# Reading a nanobody interface with the chloroplast ATP synthase epsilon chain

The target was the chloroplastic ATP synthase epsilon chain.

Target sequence: MKLNLYVLTPKRIIWDCEVKEIILSTNSGQIGVLPNHAPINTAVDMGPLRIRLLNDQWLTAVLWSGFARIVNNEIIILGNDAELGSDIDPEEAQQALEIAEANVSRAEGTKELVEAKVALRRARIRVEAVNWIPPSN

Starting nanobody, numbered sequentially along the chain: QVQLQESGGGLVQAGGSLRLSCKASGITFSKYAFTWYRQAPGKERELVALIARAGATATVDSVKGRFTISRDNVQNTVYLEMNNLKPEDTAVYYCNARDGSLGLDYWGQGTQVTVSS

Backbone model:
């Protein structure tokens, strides 16, 4: 009743652990993966990866898009970049969000606006990751 | 006590093929996930492919469709089959064994792959 989770980037393995389930963000929405799930190969959207540990505690990581393969109760996520939610300071994440919102409001020209919106989306995802409250039941 | 020995590197022309081997000793082989990394001169080491404990695999985009990782749990050996090699694949290739339950990594000494144009 467990899965083996491997989270890697092109540079290294970020995390390797046994888990009860994950919630993964894909371009078609969030999917839950439990043991004995049918095989999946899917693109991973920018967003949170939510992980339920064997002790039923939840952890969050942030994936900056990538690819996931699930087969034989093994989950391999190759993210273009990734960070653990525990490494994100909630106050810094909130401040970065406010700066990003202001930068979108101030952006002049197409290039500056595109860059500001990318930064805003990234900041929103980091805040979402650190503020998520797992179900108590 | 744990040893990983890579072999099978060498000089090959572009478009050619090589098979790298990583022989493991001093471990319970089936409990480990294995990874190939590579490092070109002047560049950071990068992950190439992983094979998980039960055999699931992943490869990075730059080698997808060209490189295949596999394992032989009887021979305690991990392979990297490299096809359609490009000069950009020139690097020292390292085998890594990881037991996530203990947080331990083991590294081989590396084998040189050189792809000439």
């Amino acid at each position: 009743m467990k899965l083996n989770l491997y989270v890697l980037t092109p540079k290294r393995i970020i995390w390797d652990c046994e888990v009860k389930e994950i919630i993964l963000s894909t371009n078609s929405g969030q999917i839950g993966v439990l043991p004995n799930h049918a095989p999946i190969n899917t693109a991973v959207d920018m967003g949170p990866l939510r992980i339920r540990l064997l002790n039923d505690q939840w952890l969050t990581a942030v994936l900056w898009s990538g690819f996931a393969r699930i087969v034989n109760n093994e989950i391999i996520i190759l993210g273009n970049d990734a960070e653990l939610g525990s490494d994100i300071d909630p106050e810094e994440a909130q401040q970065a969000l406010e700066i990003a919102e202001a930068n979108v409001s101030r952006a002049e020209g197409t290039k500056e606006l595109v860059e500001a919106k990318v930064a805003l989306r990234r900041a929103r995802i980091r805040v979402e990751a650190v503020n998520w409250i797992p179900p108590s039941n | 006590q744990v040893q990983l020995q890579e072999s099978g590197g060498g000089l090959v022309q572009a478009g050619g093929s090589l098979r790298l081997s990583c022989k493991a000793s001093g471990i319970t082989f089936s409990k480990y996930a294995f990874t190939w990394y590579r490092q070109a001169p002047g560049k950071e080491r990068e992950l190439v492919a992983l094979i998980a404990r039960a055999g699931a695999t992943a490869t990075v985009d730059s080698v997808k469709g060209r490189f295949t990782i596999s394992r032989d749990n009887v021979q305690n050996t991990v392979y990297l089959e490299m096809n359609n090699l490009k000069p950009e694949d020139t690097a020292v290739y390292y085998c890594n064994a990881r037991d996530g339950s203990l947080g331990l990594d083991y590294w081989g000494q590396g084998t040189q792959v050189t792809v000439s144009s």

Every structure and effect on binding described here is a model's presumably reasonable estimate, and none was measured.

## The CDR3 loop

With leucine in place of the binder's Ser101, affinity was predicted to be lower. Neither side chain made steady contact with the target. Elsewhere, the binder's Arg98 lost its salt bridge to target Asp16, and its Leu50 and Val60 stopped resting against target Ile13 and Pro10, respectively. The effect may have been indirect, since local contacts did not explain it. The starting design remained the baseline, the best design so far.

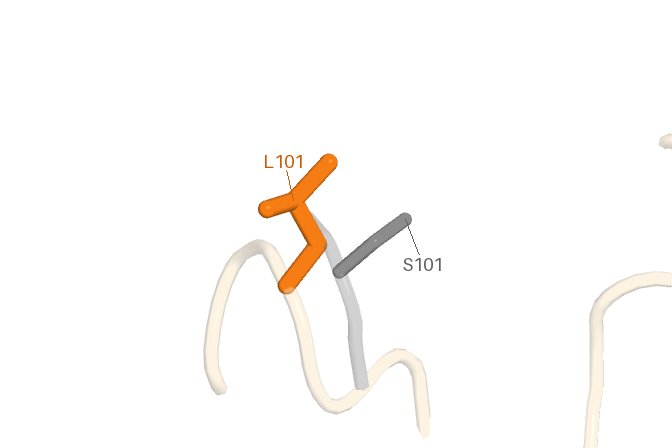
Leucine (orange) in place of Ser101 (gray), with no target residue, otherwise shown in blue, near enough to draw. Dashes in these pictures mark polar contacts in a single prediction; the text goes by what most predictions agree on, which may be fewer bonds.

## CDR1 and CDR2 against the target's strands

For aspartate in place of the binder's Ala52, the model expected binding to fall sharply. This CDR2 alanine had lain against target Tyr6 and Glu74, and the variant could not be placed reliably. Aspartate is both larger and negatively charged, so crowding and repulsion from Glu74 were plausible causes.

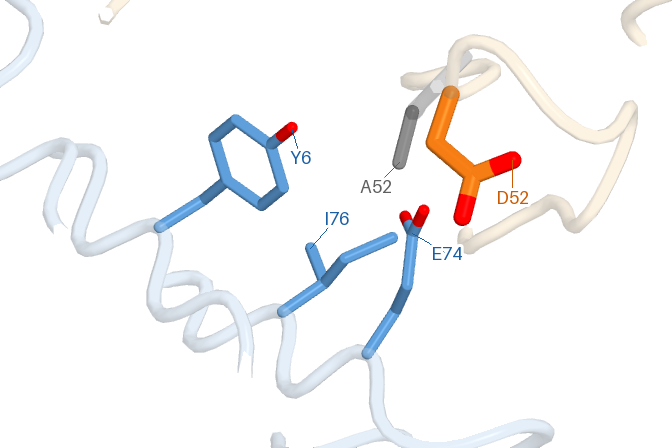
Aspartate in place of Ala52, with target Tyr6, Glu74 and Ile76.

With valine in place of Ala56 in CDR2, the binder was predicted to hold the target far less firmly. Alanine had touched target Glu74 and hydrogen-bonded to it through the backbone. No dependable complex emerged with valine, whose branching near the main chain may have been awkward for this loop as it stood.

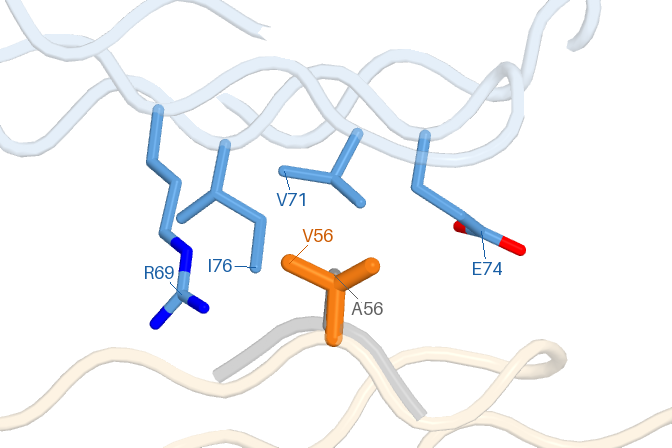
Valine in place of Ala56, with target Arg69, Val71, Glu74 and Ile76.

The variant with glutamine in place of Ala33 in CDR1 was computed to be strongly affinity-lowering. Alanine had rested on target Tyr6, whereas the variant's position on the target was uncertain. Perhaps the polar amide found no hydrogen-bond partner to repay its removal from water.

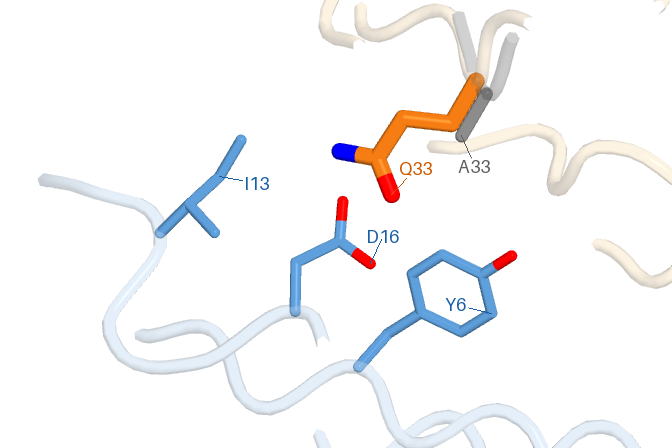
Glutamine in place of Ala33, with target Tyr6, Ile13 and Asp16.

With asparagine in place of Leu50 in CDR2, modelled binding was greatly reduced. Leucine had covered a hydrophobic patch formed by target Leu8, Ile13 and Ile76. The model found no convincing arrangement for the variant, suggesting that a shorter, polar side chain was a poor partner for that patch.

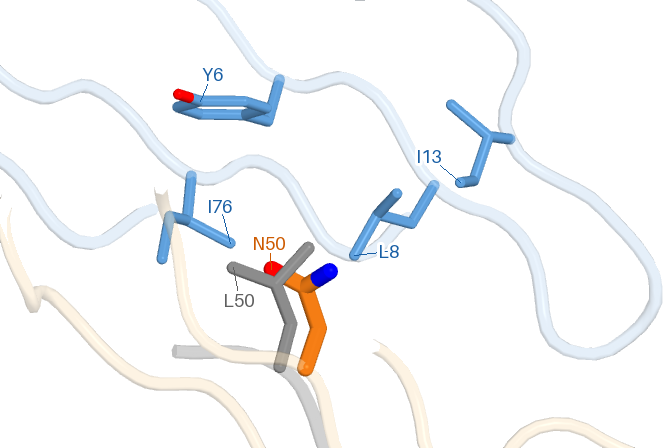
Asparagine in place of Leu50, with target Tyr6, Leu8, Ile13 and Ile76.

## Around target Ile13 and Ile76

With lysine in place of both Ala58 in CDR2 and Arg98 in CDR3, the nanobody was expected to bind much less avidly. Ala58 had touched target Ile76, while Arg98 had lain against target Ile13 and formed a salt bridge with Asp16. The variant had no reliable binding geometry. A charge beside Ile76 or the loss of arginine's broad guanidinium group could have been responsible, but the substitutions were not tested separately.

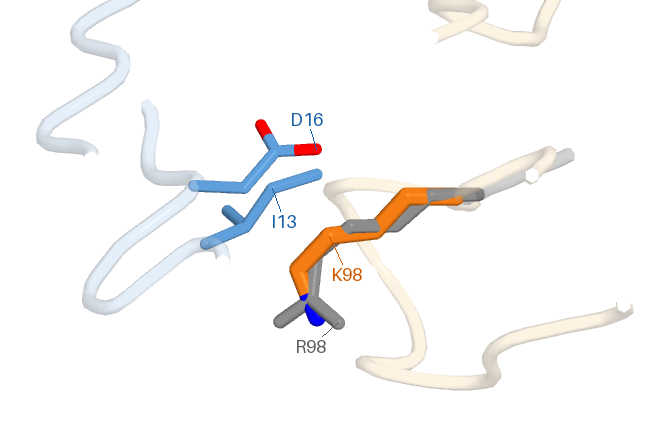
Lysine in place of Arg98, with target Ile13 and Asp16.

Once aspartate stood in place of Thr35 in CDR1, predicted affinity was lower. Threonine had only grazed target Ile13, and aspartate merely brushed Leu8 and Ile13. The binder's Ala33 also lost its packing with target Tyr6, as did Leu50 with target Ile13. A charge at the edge of the hydrophobic patch may have unsettled its neighbours.

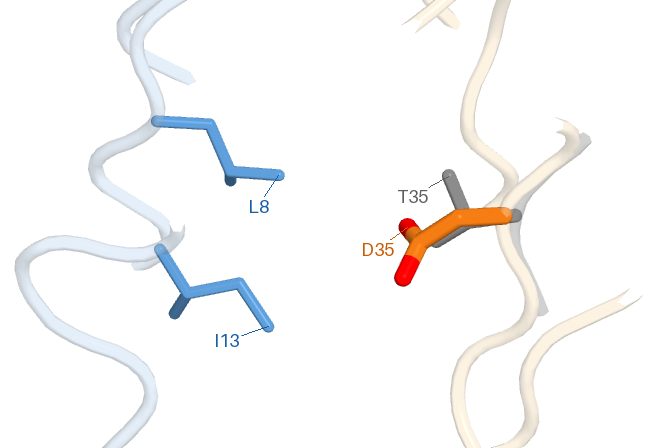
Aspartate in place of Thr35, with target Leu8 and Ile13.

For isoleucine in place of the binder's Leu50, the model expected binding to rise. Isoleucine kept contact with target Leu8 and Ile76 and exchanged Ile13 for Tyr6. The binder's Arg53 gained a backbone hydrogen bond to target Tyr6 and its Ala58 reached target Leu78, although Val60 parted from target Pro10. Moving the branch point while staying hydrophobic apparently seated CDR2 better. This variant became the baseline.

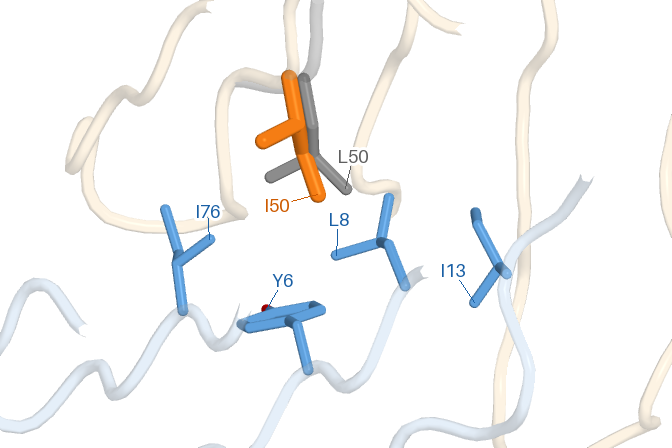
Isoleucine in place of Leu50, with target Tyr6, Leu8, Ile13 and Ile76.

With valine in place of Ala56 and glycine in place of Thr57, the binder held the target less firmly in the prediction. Val56 lay against target Arg69, Val71 and Glu74, and Gly57 made a backbone hydrogen bond to Arg69, which threonine had scarcely touched in this baseline. However, binder positions 53, 55 and 56 lost their backbone hydrogen bonds to Glu74, and Ala58 left target Leu78. The new packing seemingly could not repay those losses.

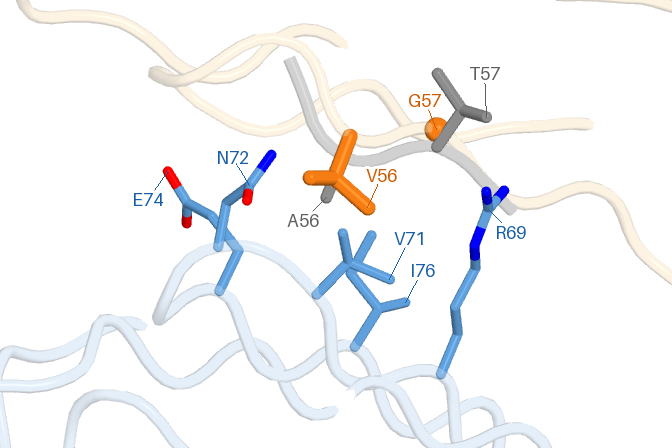
Valine in place of Ala56 and glycine in place of Thr57, with target Arg69, Val71, Asn72, Glu74 and Ile76.

## CDR3 and target Asp16

The variant with leucine in place of the binder's Ile50 and asparagine in place of its Arg98 was predicted to be strongly affinity-lowering. Leucine retained isoleucine's partners. Asparagine touched target Asp16 but lacked arginine's salt bridge and its contact with Ile13, and binder Gly55 lost its hydrogen bond to target Glu74. Undoing the earlier gain at position 50 probably explained part of the drop, and the short, neutral asparagine may have added to it.

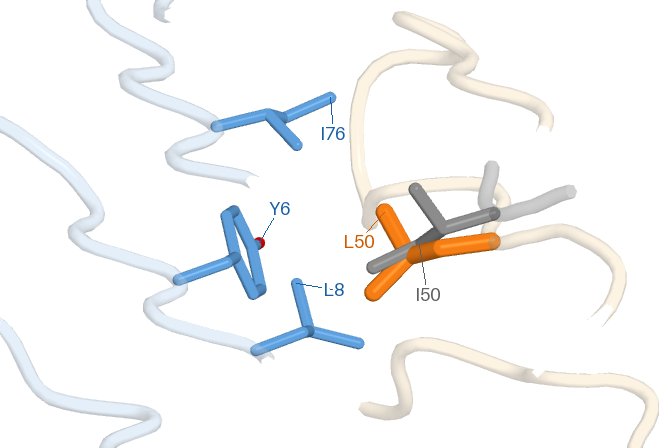
Leucine in place of Ile50, with target Tyr6, Leu8 and Ile76.

With valine in place of Gly100 in CDR3, computed binding was roughly maintained. Glycine's backbone hydrogen bond to target Asp16 gave way to packing against the same residue. The exchange appeared about even, and the baseline kept glycine.

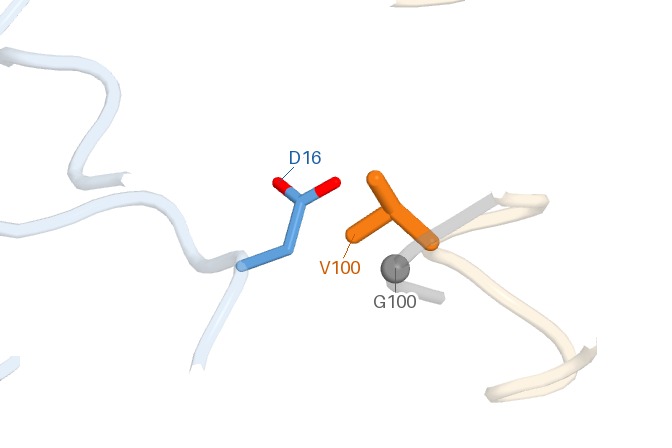
Valine in place of Gly100, with target Asp16.

## Beside target Tyr6 and Glu74

With leucine in place of Ala52, the nanobody was expected to bind far less avidly. Where alanine had fitted against target Tyr6 and Glu74, leucine yielded no trustworthy complex. Since a hydrophobic and an acidic replacement had both fared badly, limited space was the simplest shared explanation.

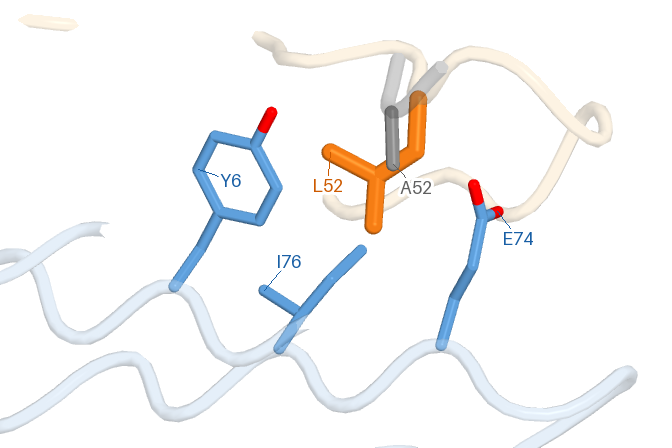
Leucine in place of Ala52, with target Tyr6, Glu74 and Ile76.

Once the binder carried lysine in place of Ala52 and tyrosine in place of Arg53, predicted affinity was much lower. Arg53 had lain against target Tyr6 and hydrogen-bonded to it, with backbone bonds to both Tyr6 and Glu74. The model could not settle the variant on the target. Crowding at position 52 would fit the earlier results, though tyrosine's share remained unknown.

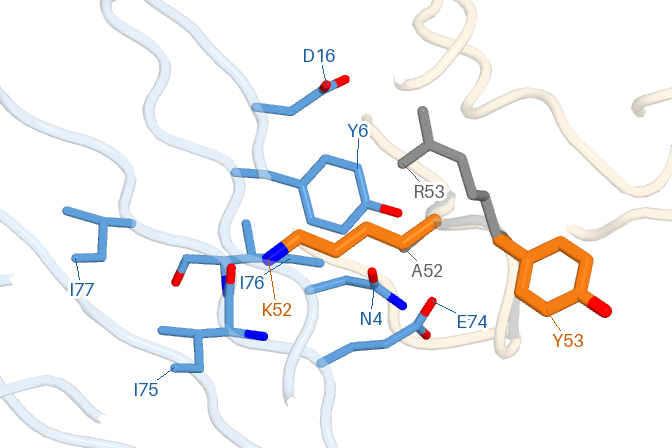
Lysine in place of Ala52 and tyrosine in place of Arg53, laid onto the earlier design's pose, with target residues including Tyr6, Asp16, Glu74 and Ile76.

For arginine in place of Gly55 in CDR2, the model expected binding to hold about level. Both residues made a backbone hydrogen bond to target Glu74, and arginine added no salt bridge. Its side chain probably pointed away from the interface, a reminder that a nearby opposite charge does not guarantee a pairing. Glycine stayed in the baseline.

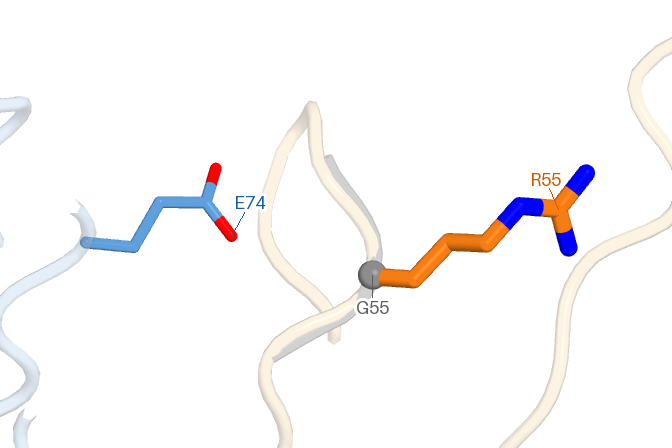
Arginine in place of Gly55, with target Glu74.

With methionine in place of Ala33 and glycine in place of Ala54, the binder was predicted to hold the target more firmly. Methionine kept the contact with target Tyr6 and extended to Leu8, Ile13 and Asp16. Gly54 gave up alanine's packing on target Glu74 but preserved the backbone hydrogen bond. A flexible, nonpolar side chain plausibly suited position 33 where the similarly sized but polar glutamine had not, although glycine may also have helped by relaxing CDR2. Both substitutions entered the baseline.

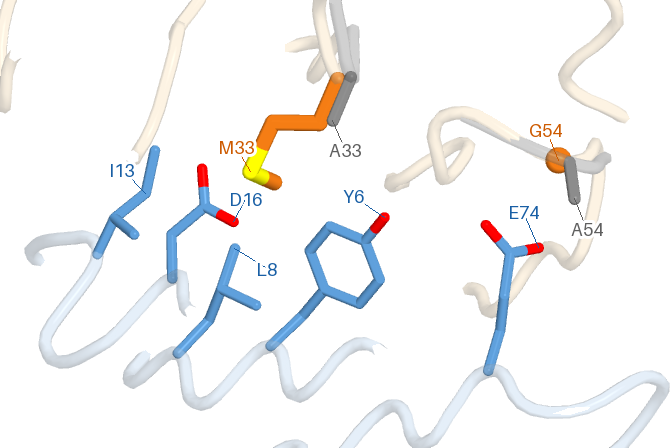
Methionine in place of Ala33 and glycine in place of Ala54, with target Tyr6, Leu8, Ile13, Asp16 and Glu74.

## CDR3 over target Ile13 and Asp16

The variant with glutamine in place of the binder's Arg98 and threonine in place of its Gly100 was computed to be affinity-lowering. In this baseline Arg98 simply rested on target Ile13, as did glutamine. Threonine replaced glycine's backbone bond to target Asp16 with packing and side-chain hydrogen bonds, while binder Arg53 lost its backbone bond to target Glu74. That loss may have outweighed the local gains, but neither substitution could be singled out.

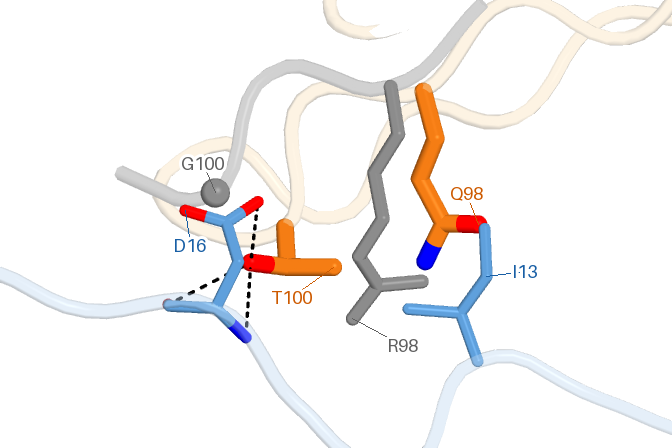
Glutamine in place of Arg98 and threonine in place of Gly100, with target Ile13 and Asp16.

With histidine in place of the binder's Arg98, predicted binding was enhanced. Histidine lay against both target Ile13 and Asp16, where arginine had packed only on Ile13. Arginine no longer had a salt bridge to lose in this baseline, and the compact ring may have fitted the mixed nonpolar and acidic surface better. Histidine was carried forward.

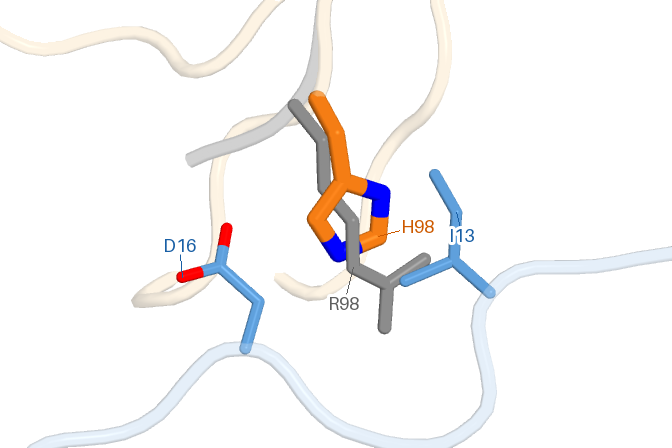
Histidine in place of Arg98, with target Ile13 and Asp16.

## The interface as a whole

The best design overall combined Met33, Ile50, Gly54 and His98. It was predicted to bind far better than the starting nanobody, with a confidently modelled interface.

Final sequence: QVQLQESGGGLVQAGGSLRLSCKASGITFSKYMFTWYRQAPGKERELVAIIARGGATATVDSVKGRFTISRDNVQNTVYLEMNNLKPEDTAVYYCNAHDGSLGLDYWGQGTQVTVSS

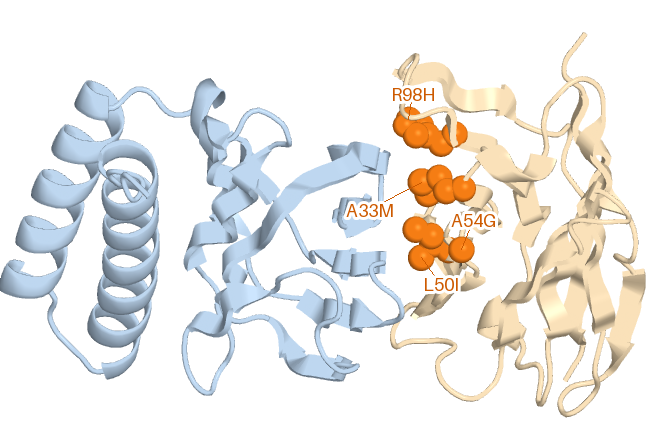
The final complex, with the target pale blue, the binder pale orange and side chains that differ from the start as orange spheres.

The predictions favored hydrophobic cover for the target's strands. Binder Ile50 lay over target Tyr6, Leu8 and Ile76, Ala58 over Ile76 and Leu78, and Met33, introduced together with Gly54, over Tyr6 and Ile13. In CDR3 they favored histidine at 98 against target Ile13 and Asp16. The binder's framework also contributed, through Leu47 against target Leu8 and Pro10 and a salt bridge from Glu44 to target Lys11, although neither position was varied.

They also favored a close-fitting CDR2, with alanine at 52 and 56 and the backbone of residues 53 to 56 hydrogen-bonded to target Glu74. Binder Arg53 further engaged target Tyr6 and Asp16. Positions 55 and 100 tolerated the larger residues tried, without a clear gain. The changes to avoid, by these predictions, were added bulk at 52, valine at 56, polar amides at 33 or 50, aspartate at 35 and leucine at 101, along with new contacts that came at the cost of the backbone bonds to target Glu74.